# Polar Anchors and Aromatic Contacts: A Nanobody on the Protease Prp

Some protein surfaces offer a binder no single dominant feature. The site considered here sets acidic side chains on helices beside a loop with an exposed aromatic ring, with a little greasy surface and one basic residue close by. A binder must satisfy the acids with hydrogen bonds or suitable charge, and still find enough nonpolar contact to hold on. The target is the ribosomal processing cysteine protease Prp from Bacillales, and the chain shown may be only one domain of it. The binder is a nanobody of 113 residues.

All structures and binding outcomes described here were computed, not measured at the bench.

Target sequence: MVTVQVTRDTIGQWIRQVSISGHALYDDYGKDIVCAAVSSVSINILNAIETLLDVSLEMEEGEDSIVARVPDMEEPNRAEHVQLLMETLVYSLNAIAKEYPSFVSVRES

Starting nanobody sequence: EVQLVESGGGVVQPGGSLRLSCVASRITVSSNSMAWYRQTPGNQRDWLATIYSFGYIRYADSVKGRFTVSRDNAKNTVYLQMNSLRPEDTALYYCRDNVNGYWGQGTLVTVSS

Residues are numbered sequentially along each chain, not by an antibody scheme. On the target, the helices contribute Pro76, Glu80, Gln83, Leu84 and Glu87, a strand contributes Arg8, and a loop runs from Thr10 to Trp14. In the starting model, the binder's Ser33 and Ser53 hydrogen-bonded to target Glu80, and its Tyr52 to target Glu87. Binder Phe54 lay against target Gln83 and Leu84, while the third binding loop, including Arg96, Asn98 and Val99, met target Ile11, Gly12, Trp14 and Pro76. Each trial below altered the parent, meaning the best design so far.

## Trial 1: S53I

Against the parent, the S53I replacement was predicted to leave a much poorer binder, so the starting design remained the parent. Ser53 sits in the second binding loop, where both its side chain and its backbone hydrogen-bonded to target Glu80. The model could not place the isoleucine variant reliably, so its contacts cannot be read. A likely reason is that isoleucine's hydrocarbon side chain cannot hydrogen-bond to an acid.

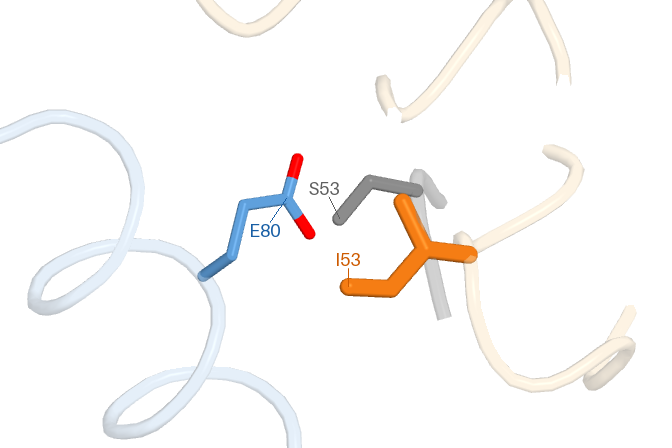
Close-up of S53I, with the old side chain in gray, the new one in orange and the target's Glu80 in blue. The close-ups each come from a single predicted structure, whose polar contacts are dashed; a bond that most other predictions lack is treated as absent in the text.

## Trial 2: F54Y

Entry for F54Y: relative to the parent, predicted binding deteriorated greatly, and the parent was kept. Phe54, also in the second loop, rested on target Gln83 and Leu84. Tyrosine keeps the ring and adds a hydroxyl, but no trustworthy arrangement emerged for this variant. Perhaps the added polar group was unwelcome beside a leucine.

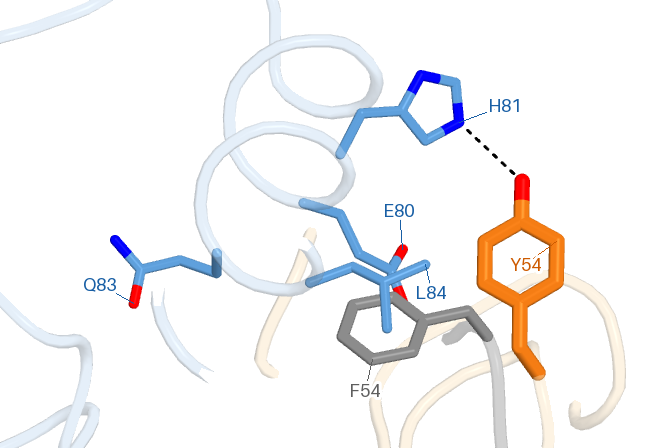
Close-up of F54Y near target residues Glu80, His81, Gln83 and Leu84.

## Trial 3: Y56I

The Y56I variant was set against the parent, and its predicted binding was found to be far inferior; the parent stood. Tyr56, further along the second loop, made contact with target Glu87. Isoleucine is nonpolar and lacks the aromatic ring, which may suit an acidic neighbor less well. The modelled position of the variant was too uncertain to show what replaced the lost contact.

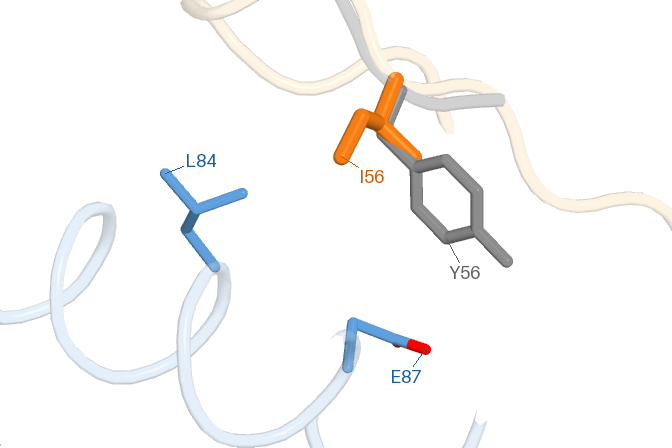
Close-up of Y56I near target residues Leu84 and Glu87.

## Trial 4: S53G and F54Y

Against the parent, the paired replacements S53G and F54Y were predicted to leave a much poorer binder, and neither was carried forward. Glycine removed the Ser53 side chain that hydrogen-bonded to target Glu80, while tyrosine again took the place of the phenylalanine lying on target Gln83 and Leu84. The model gave no dependable placement. F54Y had fared just as badly alone, so this pair says little about what S53G contributed.

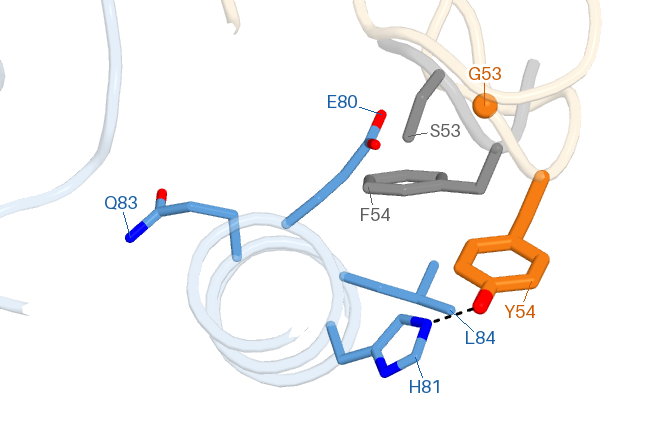
Close-up of S53G and F54Y near target residues Glu80, His81, Gln83 and Leu84.

## Trial 5: N98I

Entry for N98I: relative to the parent, predicted binding persisted about unchanged, and the parent was retained. Asn98 lies in the third binding loop. Its side chain hydrogen-bonded to the backbone of target Gly12, and its own backbone to target Trp14. Isoleucine lost both bonds but lay against both residues. Elsewhere, binder Val99 gained contact with target Glu80, and the backbone bond from binder Ser53 to that acid disappeared. Nonpolar contact may have roughly offset the lost hydrogen bonds.

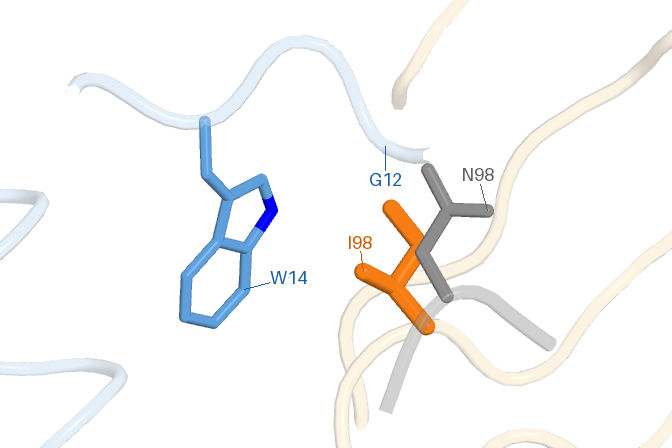
Close-up of N98I near target residues Gly12 and Trp14.

## Trial 6: S33Y and R58E

The variant carrying S33Y and R58E was set against the parent, and its predicted binding was found to be far inferior; the parent did not change. Ser33, in the first binding loop, hydrogen-bonded to target Glu80 through both side chain and backbone. Arg58, at the end of the second loop, lay against target Arg8 despite their like charges. The glutamate would seem to remove that clash, yet the pair failed in the prediction. With no reliable placement, the blame cannot be divided between a bulky tyrosine and the reversed charge.

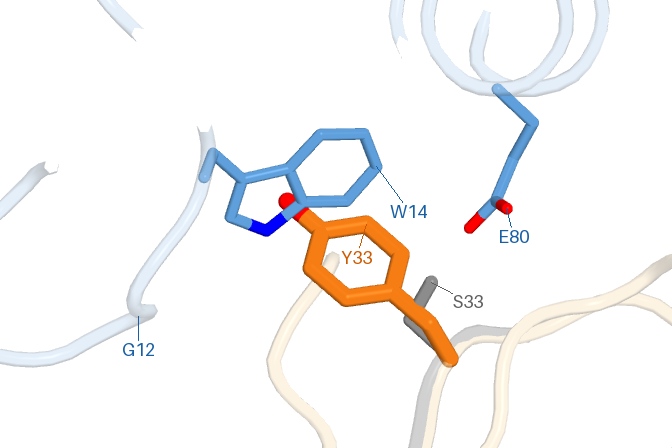
Close-up of S33Y, with the variant laid onto the parent's pose, near target residues Gly12, Trp14 and Glu80.

## Trial 7: N98E

Against the parent, the N98E replacement was predicted to leave a better binder, and it became the new parent. Glutamate kept contact with target Gly12 but gave up both hydrogen bonds that Asn98 had made. Around it, the side chain of framework residue Tyr37 moved its hydrogen bond from the backbone of target Ile11 to that of target Gly12. Binder Ser33 lost its backbone bond to target Glu80 but kept the one from its side chain, and binder Tyr52 lost contact with target Gln83. This tally does not explain the predicted gain.

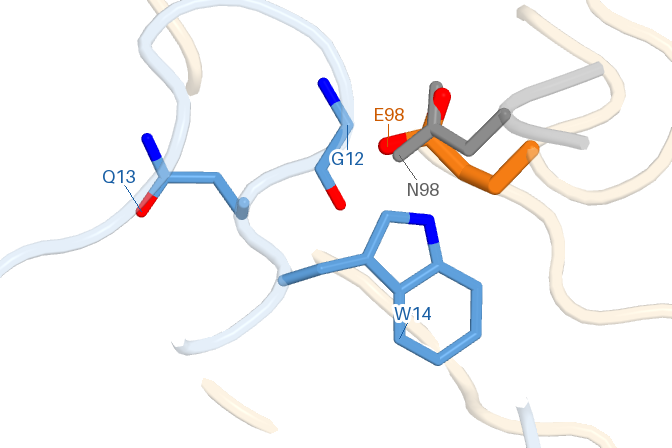
Close-up of N98E near target residues Gly12, Gln13 and Trp14.

## Trial 8: Y52Q

Entry for Y52Q: relative to the parent, predicted binding deteriorated plainly, and the parent was kept. Tyr52, in the second loop, did two jobs, lying against target Trp14 and hydrogen-bonding to target Glu87. Glutamine is polar but not aromatic. It lost the contact with the tryptophan and the hydrogen bond, keeping only a slight touch on target Glu87. The loss of an aromatic ring beside target Trp14 probably contributed.

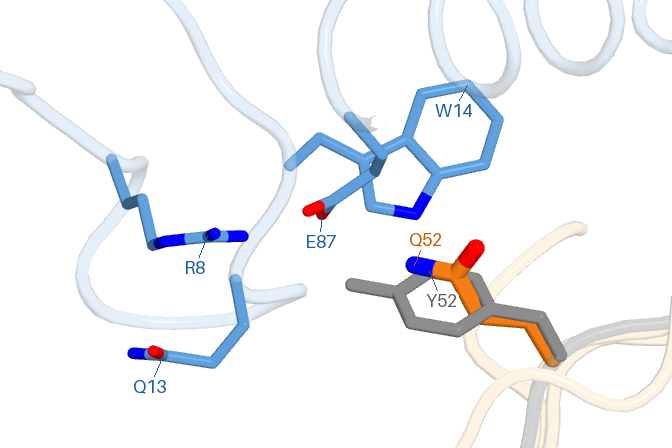
Close-up of Y52Q near target residues Arg8, Gln13, Trp14 and Glu87.

## Trial 9: R58D

The R58D variant was set against the parent, and its predicted binding was found to be far inferior; the parent stood. On paper, an aspartate facing target Arg8 should replace repulsion with attraction. The prediction went strongly the other way, and the model found no arrangement firm enough to interpret. The contacts therefore leave the result unexplained. It does show that a pairing of charges judged in isolation can be a poor guide.

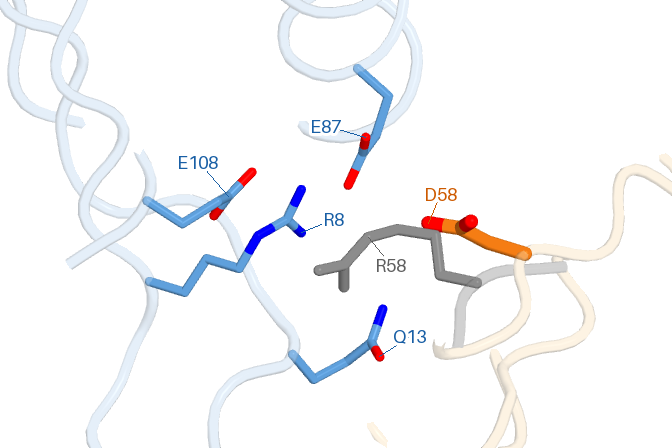
Close-up of R58D near target residues Arg8, Gln13, Glu87 and Glu108.

## Trial 10: Y56I

Against the parent, now carrying Glu98, the Y56I replacement was predicted to leave a poorer binder, and it was not adopted. This was the same replacement as in Trial 3, made in a different background. Here the model gave a readable interface: where Tyr56 had lain against target Glu87, isoleucine made only marginal contact. The smaller, nonaromatic side chain probably offered less to that part of the helix.

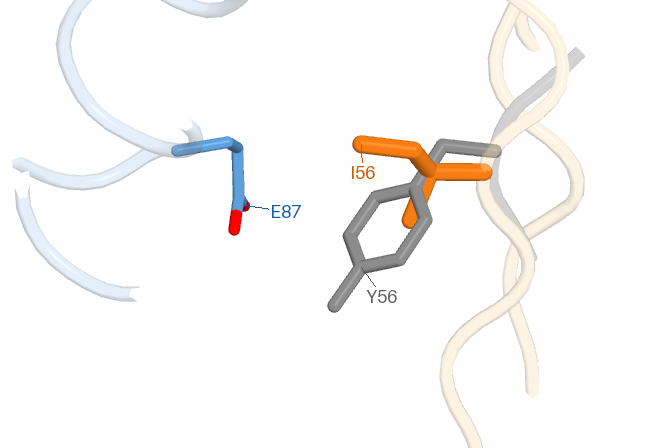
Close-up of Y56I near target residue Glu87.

## Trial 11: S33L

Entry for S33L: relative to the parent, predicted binding deteriorated greatly, and the parent was retained. In the parent, the Ser33 side chain hydrogen-bonded to target Glu80. Leucine is larger and has no polar group with which to replace that bond, which may account for the loss. The variant's own placement was too uncertain to reveal more.

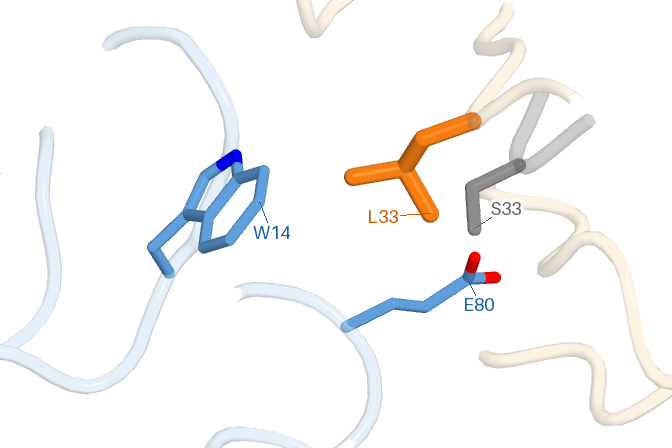
Close-up of S33L near target residues Trp14 and Glu80.

## Trial 12: V99T

The V99T variant was set against the parent, and its predicted binding was found to be superior; it became the new parent. Val99, in the third binding loop, lay against target Pro76 and Glu80. Threonine is similar in size and kept both contacts, while its hydroxyl added a hydrogen bond to target Glu80. That extra polar interaction with an acid is the likely source of the predicted gain.

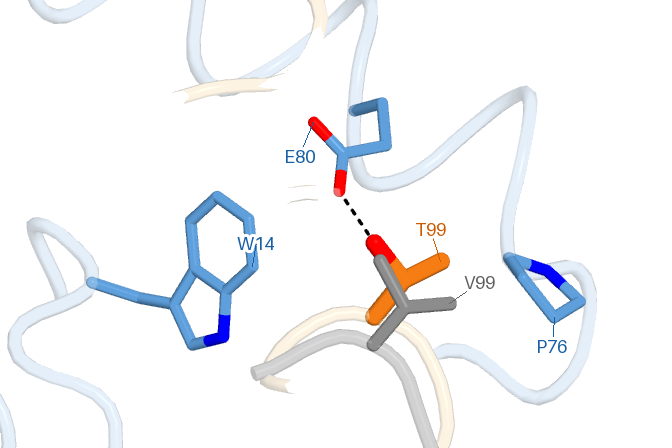
Close-up of V99T near target residues Trp14, Pro76 and Glu80.

## Trial 13: F54Y and R96Y

Against the parent, the paired replacements F54Y and R96Y were predicted to leave a much poorer binder, and both were dropped. Tyr54 kept contact with target Leu84 but lost target Gln83. Tyr96, in the third loop, still lay against target Ile11, as Arg96 had. Binder Glu98 gained a hydrogen bond to the backbone of target Gln13, but binder Ser33 and Tyr52 both lost target Trp14, and binder Tyr37 lost contact with target Ile11. The trial cannot assign the damage to either replacement.

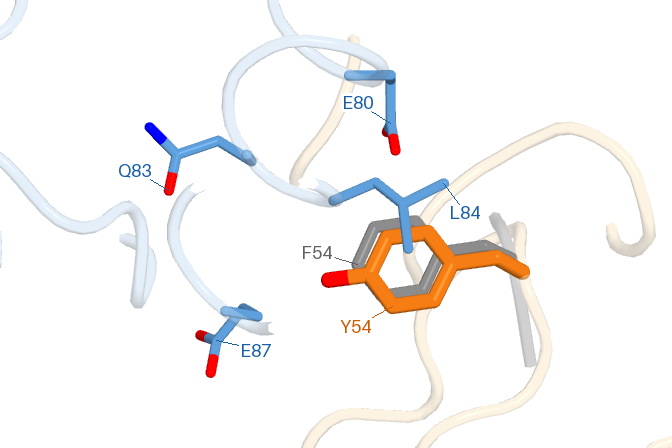
Close-up of F54Y near target residues Glu80, Gln83, Leu84 and Glu87.

## Trial 14: N100V

Entry for N100V: relative to the parent, predicted binding persisted about unchanged, and the parent was kept. Asn100, late in the third loop, had only a marginal contact with target Pro76. Valine made no lasting contact with the target at all. A side chain contributing so little at the interface probably had little to lose.

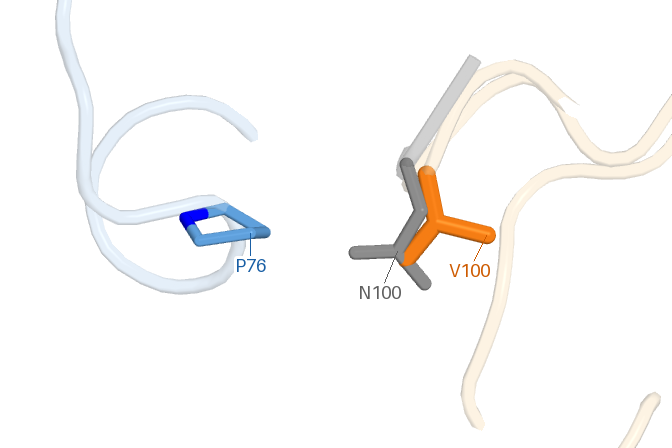
Close-up of N100V near target residue Pro76.

## Trial 15: S53K and T99V

The variant carrying S53K and T99V was set against the parent, and its predicted binding was found to be far inferior; the parent stood. Lysine might be expected to attract target Glu80, but it barely met that residue and lost the hydrogen bond made by Ser53. Val99 lost threonine's hydrogen bond to the same acid and kept only thin contacts with target Trp14, Pro76 and Glu80. Contacts from binder Ser33 and Tyr52 to target Trp14, and from binder Phe54 to target Gln83, also vanished. The two effects cannot be separated, though the T99V half did undo the replacement favored in Trial 12.

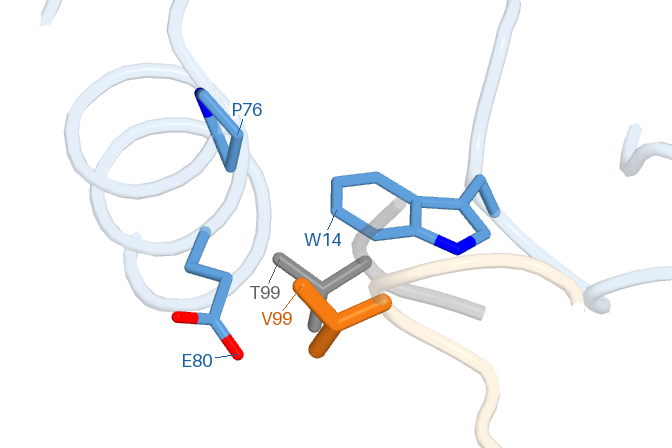
Close-up of T99V near target residues Trp14, Pro76 and Glu80.

## Trial 16: R96N

Against the parent, the R96N replacement was predicted to leave a much poorer binder, and Arg96 was retained. Arg96 had lain against target Ile11, whereas asparagine made no stable contact with the target. Binder Tyr37 also lost target Ile11, and binder Thr99 lost its packing against target Glu80, while binder Tyr52 gained contact with target Glu87. Asparagine's shorter side chain is a plausible reason for the lost contact with the isoleucine.

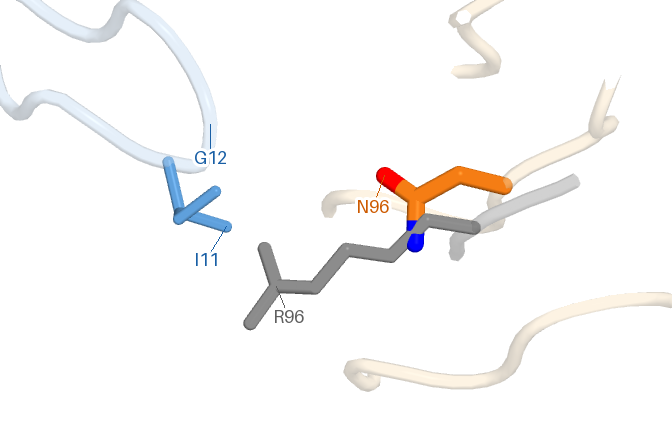
Close-up of R96N near target residues Ile11 and Gly12.

## Trial 17: S33G

Entry for S33G: relative to the parent, predicted binding deteriorated greatly, and the parent did not change. Ser33 touched target Trp14 and hydrogen-bonded through its side chain to target Glu80. Glycine, having no such side chain, hydrogen-bonded to that acid only through its backbone and lost the tryptophan. Binder Tyr52 also lost target Trp14, and binder Thr99 its packing on target Glu80. The backbone bond was evidently no full substitute in the prediction.

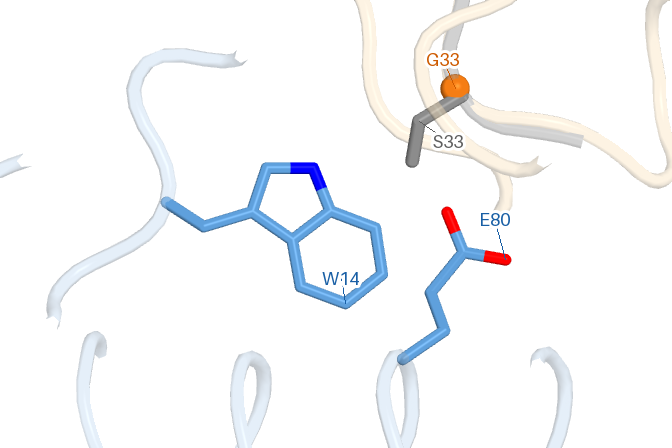
Close-up of S33G near target residues Trp14 and Glu80.

## Trial 18: S31D and F54W

The variant carrying S31D and F54W was set against the parent, and its predicted binding was found to be superior; both replacements entered the new parent. Residue 31, in the first loop, had no lasting contact with the target as either serine or aspartate. At position 54, tryptophan kept target Gln83 and Leu84 and added target Glu87, while binder Tyr56 lost its own contact with that glutamate. Tryptophan's larger aromatic surface may have helped, but the pair was never split, so a share from Asp31 cannot be excluded.

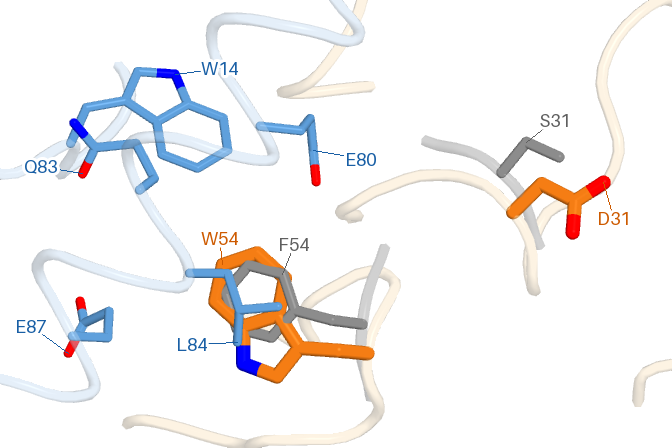
Close-up of S31D and F54W near target residues Trp14, Glu80, Gln83, Leu84 and Glu87.

## Trial 19: S53G

Against the parent, the S53G replacement was predicted to leave a poorer binder, and Ser53 was kept. Here glycine was tested without a companion. The side-chain hydrogen bond from Ser53 to target Glu80 gave way to one from the glycine backbone. As glycine cannot supply a hydroxyl, the loss of that group probably explains the predicted decline.

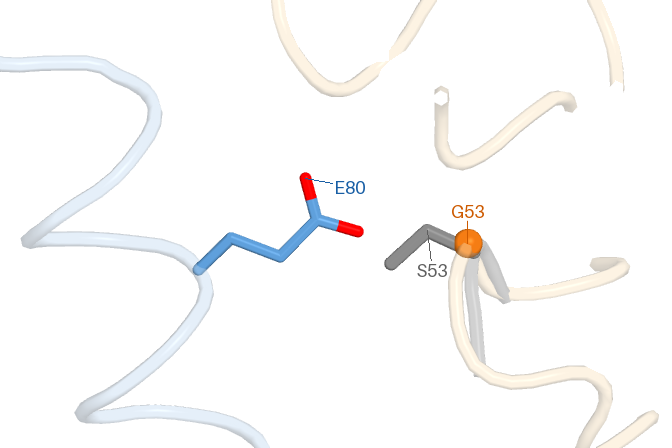
Close-up of S53G near target residue Glu80.

## The final design

The best design was therefore the one reached in Trial 18, carrying S31D, F54W, N98E and V99T. It was predicted to bind far better than the starting nanobody, with a confidently modelled interface.

Final nanobody sequence: EVQLVESGGGVVQPGGSLRLSCVASRITVSDNSMAWYRQTPGNQRDWLATIYSWGYIRYADSVKGRFTVSRDNAKNTVYLQMNSLRPEDTALYYCRDETNGYWGQGTLVTVSS

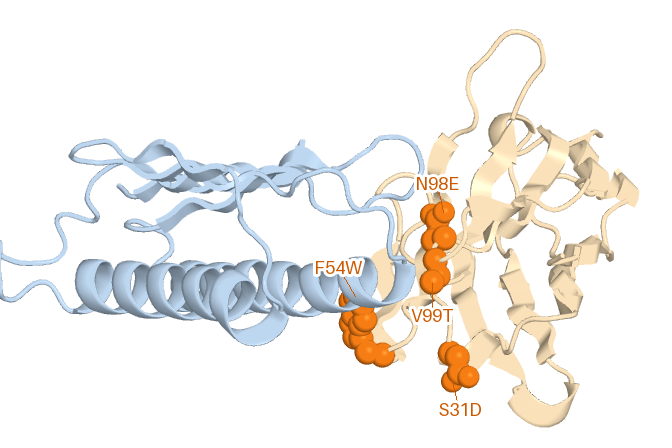
The whole final complex, with the target in pale blue, the binder in pale orange and the side chains that differ from the start shown as orange spheres.

## What this target wants from a binder

The predictions favor small hydroxyl-bearing side chains around target Glu80. Serine at binder positions 33 and 53 outperformed every alternative tried, although S33Y and S53K were tested only alongside other replacements. Threonine at position 99 improved on valine. Greasy side chains at 33 and 53 are best avoided, and a backbone hydrogen bond alone did not compensate for a missing hydroxyl.

Aromatic side chains suit the surface formed by target Trp14, Gln83, Leu84 and Glu87. Tyrosine at position 52 was favored over glutamine, and at position 56 over isoleucine in two backgrounds, even though Tyr56 no longer touched target Glu87 in the final model. At position 54, phenylalanine was favored over tyrosine. Tryptophan looks better still, with the reservation that it arrived together with S31D.

Arginine is the predicted choice at positions 96 and 58. Arg96 lay against target Ile11, and asparagine lost that contact; tyrosine kept it, but was tried only in a failing pair. Arg58 should not be exchanged for an acid merely because target Arg8 is near, though the reason remains unclear. Glutamate was favored at position 98, also without a clear explanation, while isoleucine there was neutral relative to asparagine. Position 100 appears tolerant, at least of valine.